# Side-chain substitutions in a minibinder against a MerR-family regulator

The site on this MerR-family transcriptional regulator posed a mixed chemical problem: leucines and a tryptophan lay beside lysines and arginines, so a binder had to cover nonpolar surface while accommodating positive charge. All structures and binding effects here are model predictions, and experiments might show otherwise.

Target: MSKTYSISELASEFDLTTRSIRFYEDQELLHPTRRGQTRVYSSKDRVRLKLTIRGKRLGFSLAEIRELFELWDETRSGSKKQLHLMLSKIGERRAALDQQMKDITMVQLELESAEIRCRQALEELLEKEPQETQNEEEHASSADKASAPSSATMH

Starting binder: QSVDDELLEIAEELKEAAKDEDGVSAFRKELRGLLAALAADDDDDDDDDKERLRRFLIFILAAMVMLDLDDIIEVADVMIEEIEEDMQ

Predicted structure:
Amino acid sequence: MSKTYSISELASEFDLTTRSIRFYEDQELLHPTRRGQTRVYSSKDRVRLKLTIRGKRLGFSLAEIRELFELWDETRSGSKKQLHLMLSKIGERRAALDQQMKDITMVQLELESAEIRCRQALEELLEKEPQETQNEEEHASSADKASAPSSATMH
Amino acid sequence: QSVDDELLEIAEELKEAAKDEDGVSAFRKELRGLLAALAADDDDDDDDDKERLRRFLIFILAAMVMLDLDDIIEVADVMIEEIEEDMQ
């Protein structure tokens, strides 16, 4: 079982304040876990603190030290880590596509409704419109007093 | 598995090298050579394993500059533990 450290133990060992250690956590240089309200620092966190102190002494910025720690973190099982990241990205994309499919389905239903209304209106206009020279055998005019062809000619 | 085995071997060699300053100096030269060989590989595939090894070597070289021998051993111990966890 790996040894763990309290914030007070680290502060005492490295002659730092607890505020400094919390600041390094805020800068993503340390990643303690929690046991209730208490921060618990790992052996890796202790090494990170050592590297942070030494790196600053050598003139590195905290950003440069953080980049170094990111390199360390990225050496861990890349296939497993990358697969988890890829699964997360796939999930986000699938959710977006599901929403797009719902939106498309709604538009299709709206268009179908509009088509039905337009076809009905067109049928009504064609039944009321007089036709020249054409015998009108339309079944709707079987009530038929109003649909006389306006210009049926002999012919 | 294959790169994890290599990372583990390197971390164990780091721990052995850190027993004295001559070992660290020799190991540093060895790792710089390996890093140069990786950079000379003109393969542009996105092999995750090659990139993991490159990052690992860069981190170790940086740590060897920053830390004394006992602290380097501590880094090696943390690395070995993490790699063994990943291999399970």

Binder helix 3 lay against target Leu51, Leu68 and Leu71, while the acidic helix 4 faced target Arg46, Lys50, Arg54 and Arg76. Each mutant was compared with the template, the best design up to that point. Substitutions always refer to the binder.

## Helix 3 and its surroundings

Our model estimated that Arg55Asn + Ala62Ile boosted binding, and this mutant became the template. Asn55 kept contact with target Leu71 but gave up the salt bridge to target Glu74, which binder Arg52 took over as the pose shifted. The larger Ile62 reached beyond target Leu68 to Met86 and Ile90, plausibly burying more nonpolar surface.

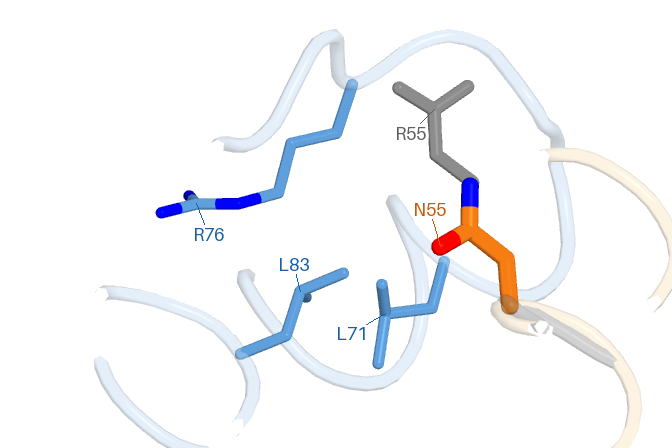
Arg55Asn near target Leu71, Arg76 and Leu83, with the old binder overlaid on the new pose (old side chain gray, new orange, target blue). The close-ups each come from a single predicted structure, whose polar contacts are dashed; only those that persist from model to model count as bonds in the text.

Predicted binding by the Leu7Gln + Leu57Ile + Ile58Lys mutant surpassed that of the template, which it replaced. Unlike leucine, Gln7 in helix 1 hydrogen-bonded to target Arg76 and the Thr75 backbone. Position 57 made no stable contact, and Lys58 lost target Leu83 and only grazed Leu71. The pose shifted again: binder Asp4 paired with target Arg76, and binder Arg52 exchanged its salt bridge for a hydrogen bond to the target Thr75 backbone. The polar gains may have outweighed the lost packing.

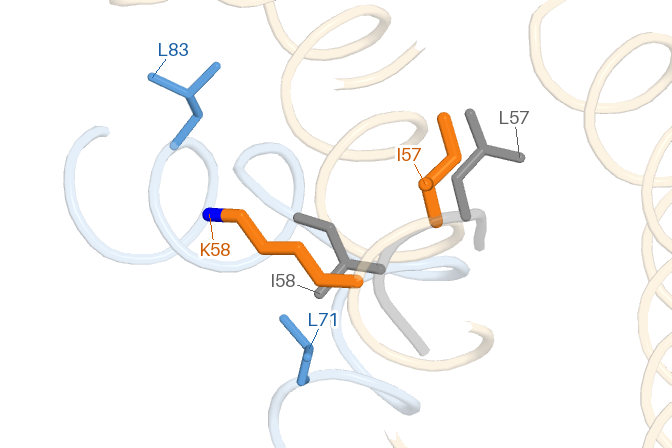
Ile58Lys and Leu57Ile with target Leu71 and Leu83.

With Asn55Gly + Met66Glu, the modelled hold on the target loosened sharply, and no reliable pose emerged. Asn55 had hydrogen-bonded to target Glu74, and Met66 had rested against target Leu51, Arg54 and Leu58. Glycine probably destabilized helix 3, while glutamate would have placed charge among leucines.

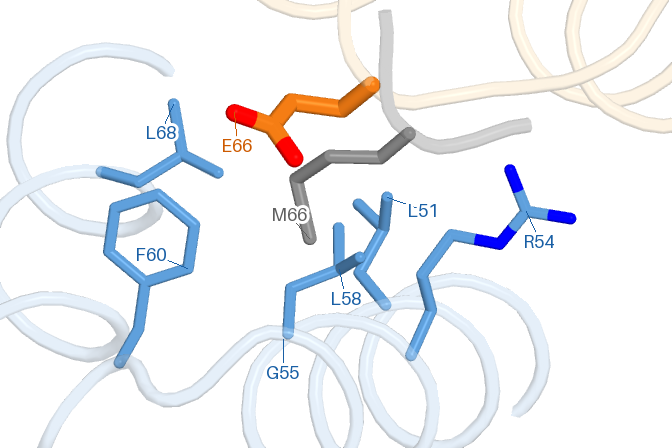
Met66Glu with target Leu51, Arg54, Leu58 and Phe60.

## Helices 3 and 4 around target Trp72

Our model estimated that Asn55Arg + Phe56Leu + Ile83Glu greatly diminished binding, leaving the pose uncertain. The original residues had contacted target Leu71 and Glu74, Thr75, and Arg76, respectively. The restored arginine may not have suited the shifted pose, but the effects could not be separated.

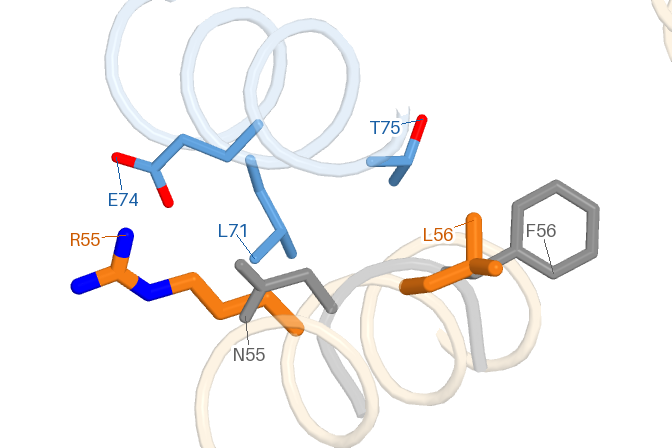
Asn55Arg and Phe56Leu overlaid on the earlier pose, with target Leu71, Glu74 and Thr75.

Predicted binding by the Phe56Ser + Phe59Leu + Glu81Tyr mutant fell far below the template's, without a dependable pose. Phe59 had spanned target Leu51, Leu68, Leu71 and Trp72, and Phe56 had covered target Thr75, so shrinking both probably left gaps. Glu81 had hydrogen-bonded to the target Ser2 backbone.

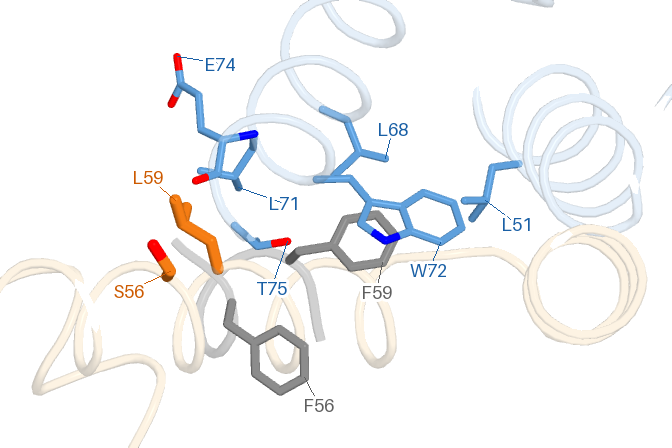
Phe59Leu and Phe56Ser overlaid on the earlier pose, with target Leu51, Leu68, Trp72 and Thr75.

With Lys58Ala + Met79Phe + Ile83Val, the computed hold weakened greatly. Ala58 lost the marginal contact with target Leu71, and Val83 stayed against target Arg76. Phe79 met that arginine, whereas methionine had brushed target Trp72. Binder Asn55 also lost its hydrogen bond, although these small changes did not clearly explain the drop.

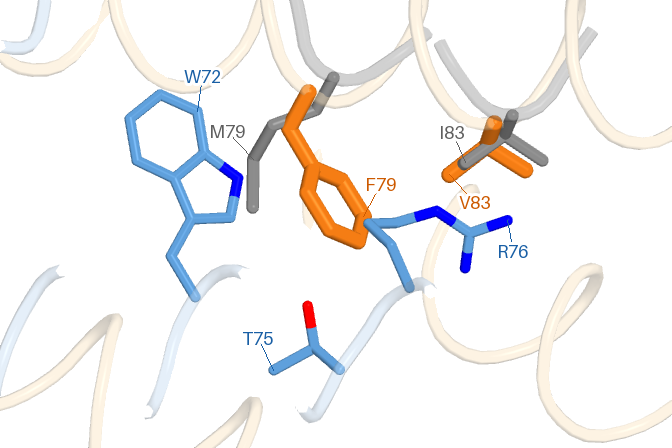
Met79Phe and Ile83Val with target Trp72, Thr75 and Arg76.

The model estimated that Asn55Ile + Val78Gln strongly reduced binding. Ile55 touched target Leu71 and Glu74 but could not hydrogen-bond to the carboxylate. Gln78 gained a hydrogen bond to target Ser43, yet put a polar group against target Trp72 where valine had been. Either mismatch may have mattered, and binder Phe59 also lost target Leu71.

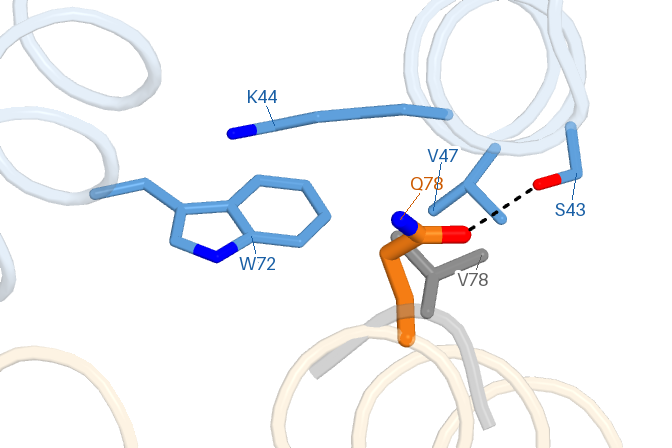
Val78Gln with target Ser43, Lys44, Val47 and Trp72.

## The polar rim and helix 4

Binding by the Asp48His + Leu67Gln + Met79Leu mutant was predicted to trail the template's by a wide margin. His48 contacted target Gln82 in place of Ser79, and Leu79 packed more fully against target Trp72. Gln67 stayed beside target Leu51, where an amide was probably a poorer partner than leucine.

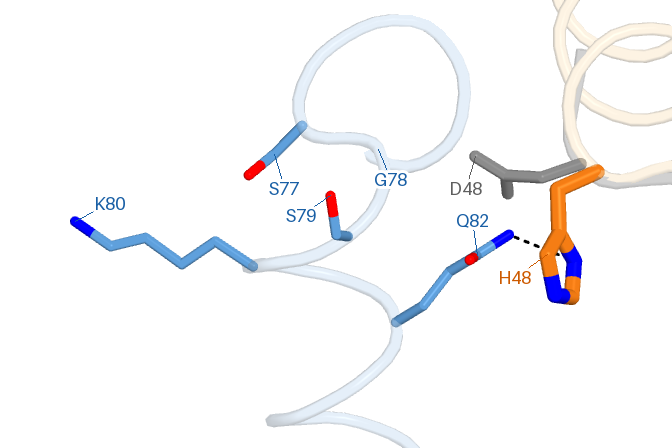
Asp48His with target Ser77, Ser79 and Gln82.

With Asp71Gln + Glu81Met, the modelled grip slackened considerably. Neutral Gln71 gave up the salt bridges to target Lys50 and Arg54, and Met81 touched target Ser2 without the former hydrogen bond. Binder Glu74 also lost its salt bridge to target Arg46, suggesting that this basic patch needed its acidic partners.

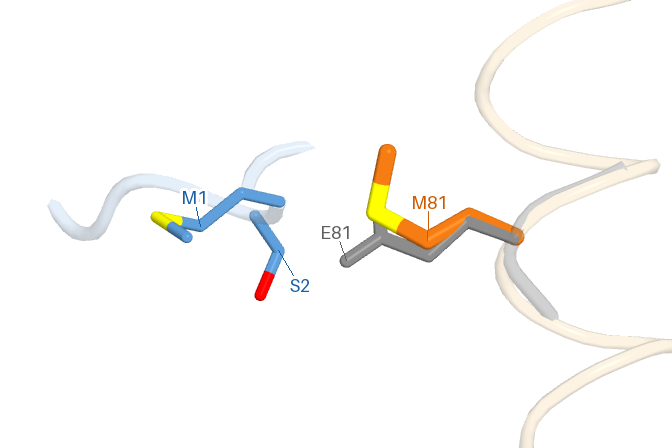
Glu81Met with target Met1 and Ser2.

Our model estimated that Val78Ile + Ile83Val left binding essentially unchanged, and the template was retained. Ile78 preserved valine's contacts with target Ser43, Lys44 and Trp72. Val83 withdrew from target Arg76, which lost its bonds to binder Asp4 and Gln7 but paired with binder Glu82, a seemingly even exchange.

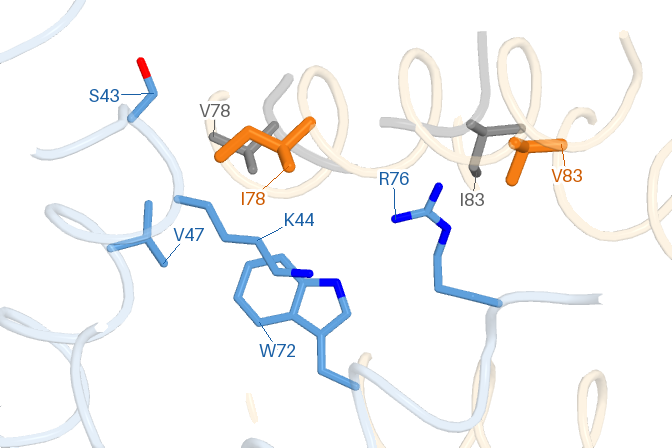
Val78Ile and Ile83Val with target Ser43, Lys44, Trp72 and Arg76.

Predicted binding by the Glu51Arg + Val75Leu mutant exceeded that of the template, and both substitutions were kept. Position 51 had no lasting target contact in either form. Val75 had scarcely reached target Val47, whereas the longer Leu75 packed against both Val47 and Trp72, making it the likelier contributor. Binder Met66 also gained target Phe60.

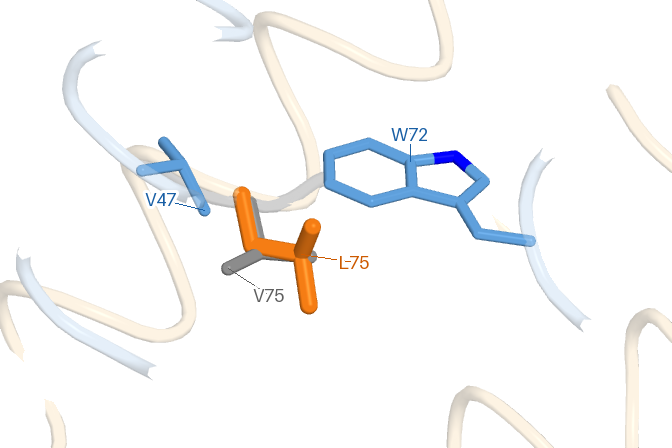
Val75Leu with target Val47 and Trp72.

## The aromatic residues of helix 3

With Phe59Tyr + Ile83Trp, the predicted hold loosened drastically, and the binder could not be placed reliably. Tyrosine would have brought a hydroxyl into the nonpolar pocket of target Leu51, Leu68, Leu71 and Trp72, and tryptophan may have crowded target Arg76.

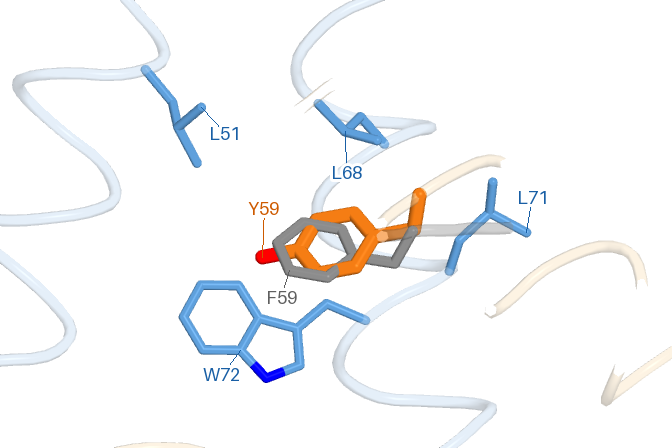
Phe59Tyr with target Leu51, Leu68, Leu71 and Trp72.

The model estimated that Phe59Trp + Asp68Asn + Glu81Gln markedly diminished binding. Trp59 kept phenylalanine's contacts, but binder Met66 lost target Leu58 and Phe60, perhaps displaced by the larger ring. Asn68, in the loop after helix 3, forfeited the salt bridge to target Arg54, while Gln81 still hydrogen-bonded to target Ser2.

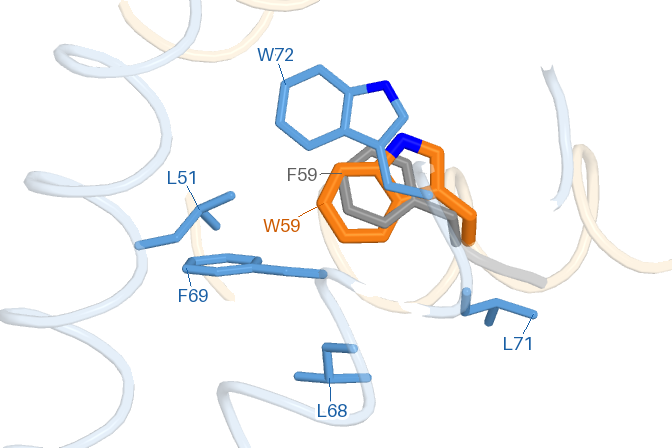
Phe59Trp with target Leu51, Leu68, Phe69, Leu71 and Trp72.

Computed binding by the Phe59Ala + Glu85Lys mutant lagged far behind the template's, with no trustworthy pose. Glu85 had made no consistent contact in the template, so emptying the Phe59 pocket was the more probable cause, although added positive charge may also have hurt.

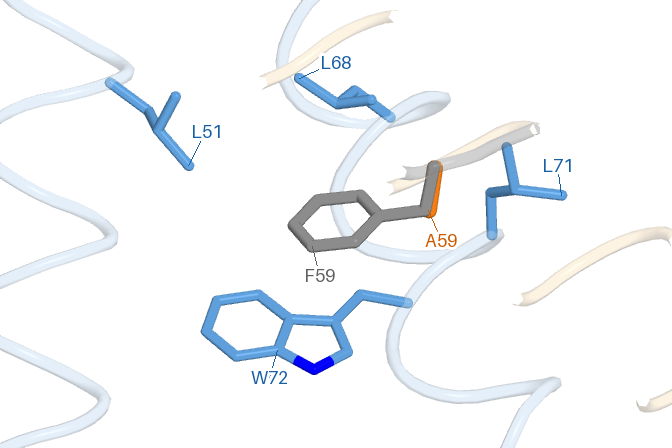
Phe59Ala overlaid on the earlier pose, with target Leu51, Leu68, Leu71 and Trp72.

With Glu6Gln + Phe56Leu, the predicted hold tightened, and the mutant became the template. Position 6 stayed clear of the target, Leu56 kept phenylalanine's contact with target Thr75, and the binder Met66 backbone gained a hydrogen bond to target Arg54. These contacts did not fully explain the gain, but the result suggested that Leu56's earlier poor showing arose from Asn55Arg or Ile83Glu.

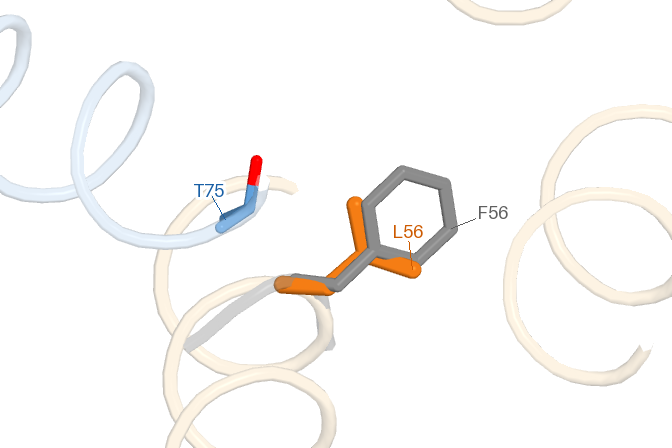
Phe56Leu with target Thr75.

## The complete interface

The best design carried Glu6Gln + Leu7Gln + Glu51Arg + Arg55Asn + Phe56Leu + Leu57Ile + Ile58Lys + Ala62Ile + Val75Leu. It was predicted to bind far better than the starting binder, with a confidently modelled interface.

Final binder: QSVDDQQLEIAEELKEAAKDEDGVSAFRKELRGLLAALAADDDDDDDDDKRRLRNLIKFILIAMVMLDLDDIIELADVMIEEIEEDMQ

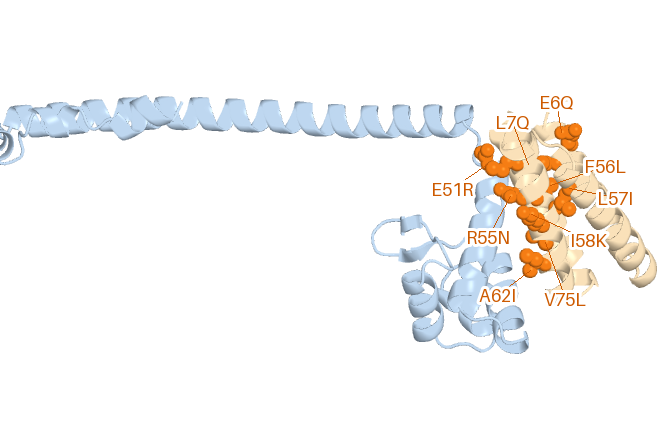
The final complex, with the target pale blue, the binder pale orange and substituted side chains as orange spheres.

Because substitutions came in groups, individual roles remained inferences. The predictions favored a nonpolar core of binder Phe59, Ile62, Met66 and Leu67 over the target leucines, with Leu56 against target Thr75, and Leu75 plus valine or isoleucine at 78 against target Trp72. Around it, they favored binder Asp68, Asp71 and Glu74 opposite target Arg54, Lys50 and Arg46, binder Asn55 bonding to target Glu74, and binder Asp4 and Gln7 beside target Arg76. They argued against replacing Phe59, placing polar side chains at binder positions 66, 67 or 78, and neutralizing the acids that faced the target's basic patch.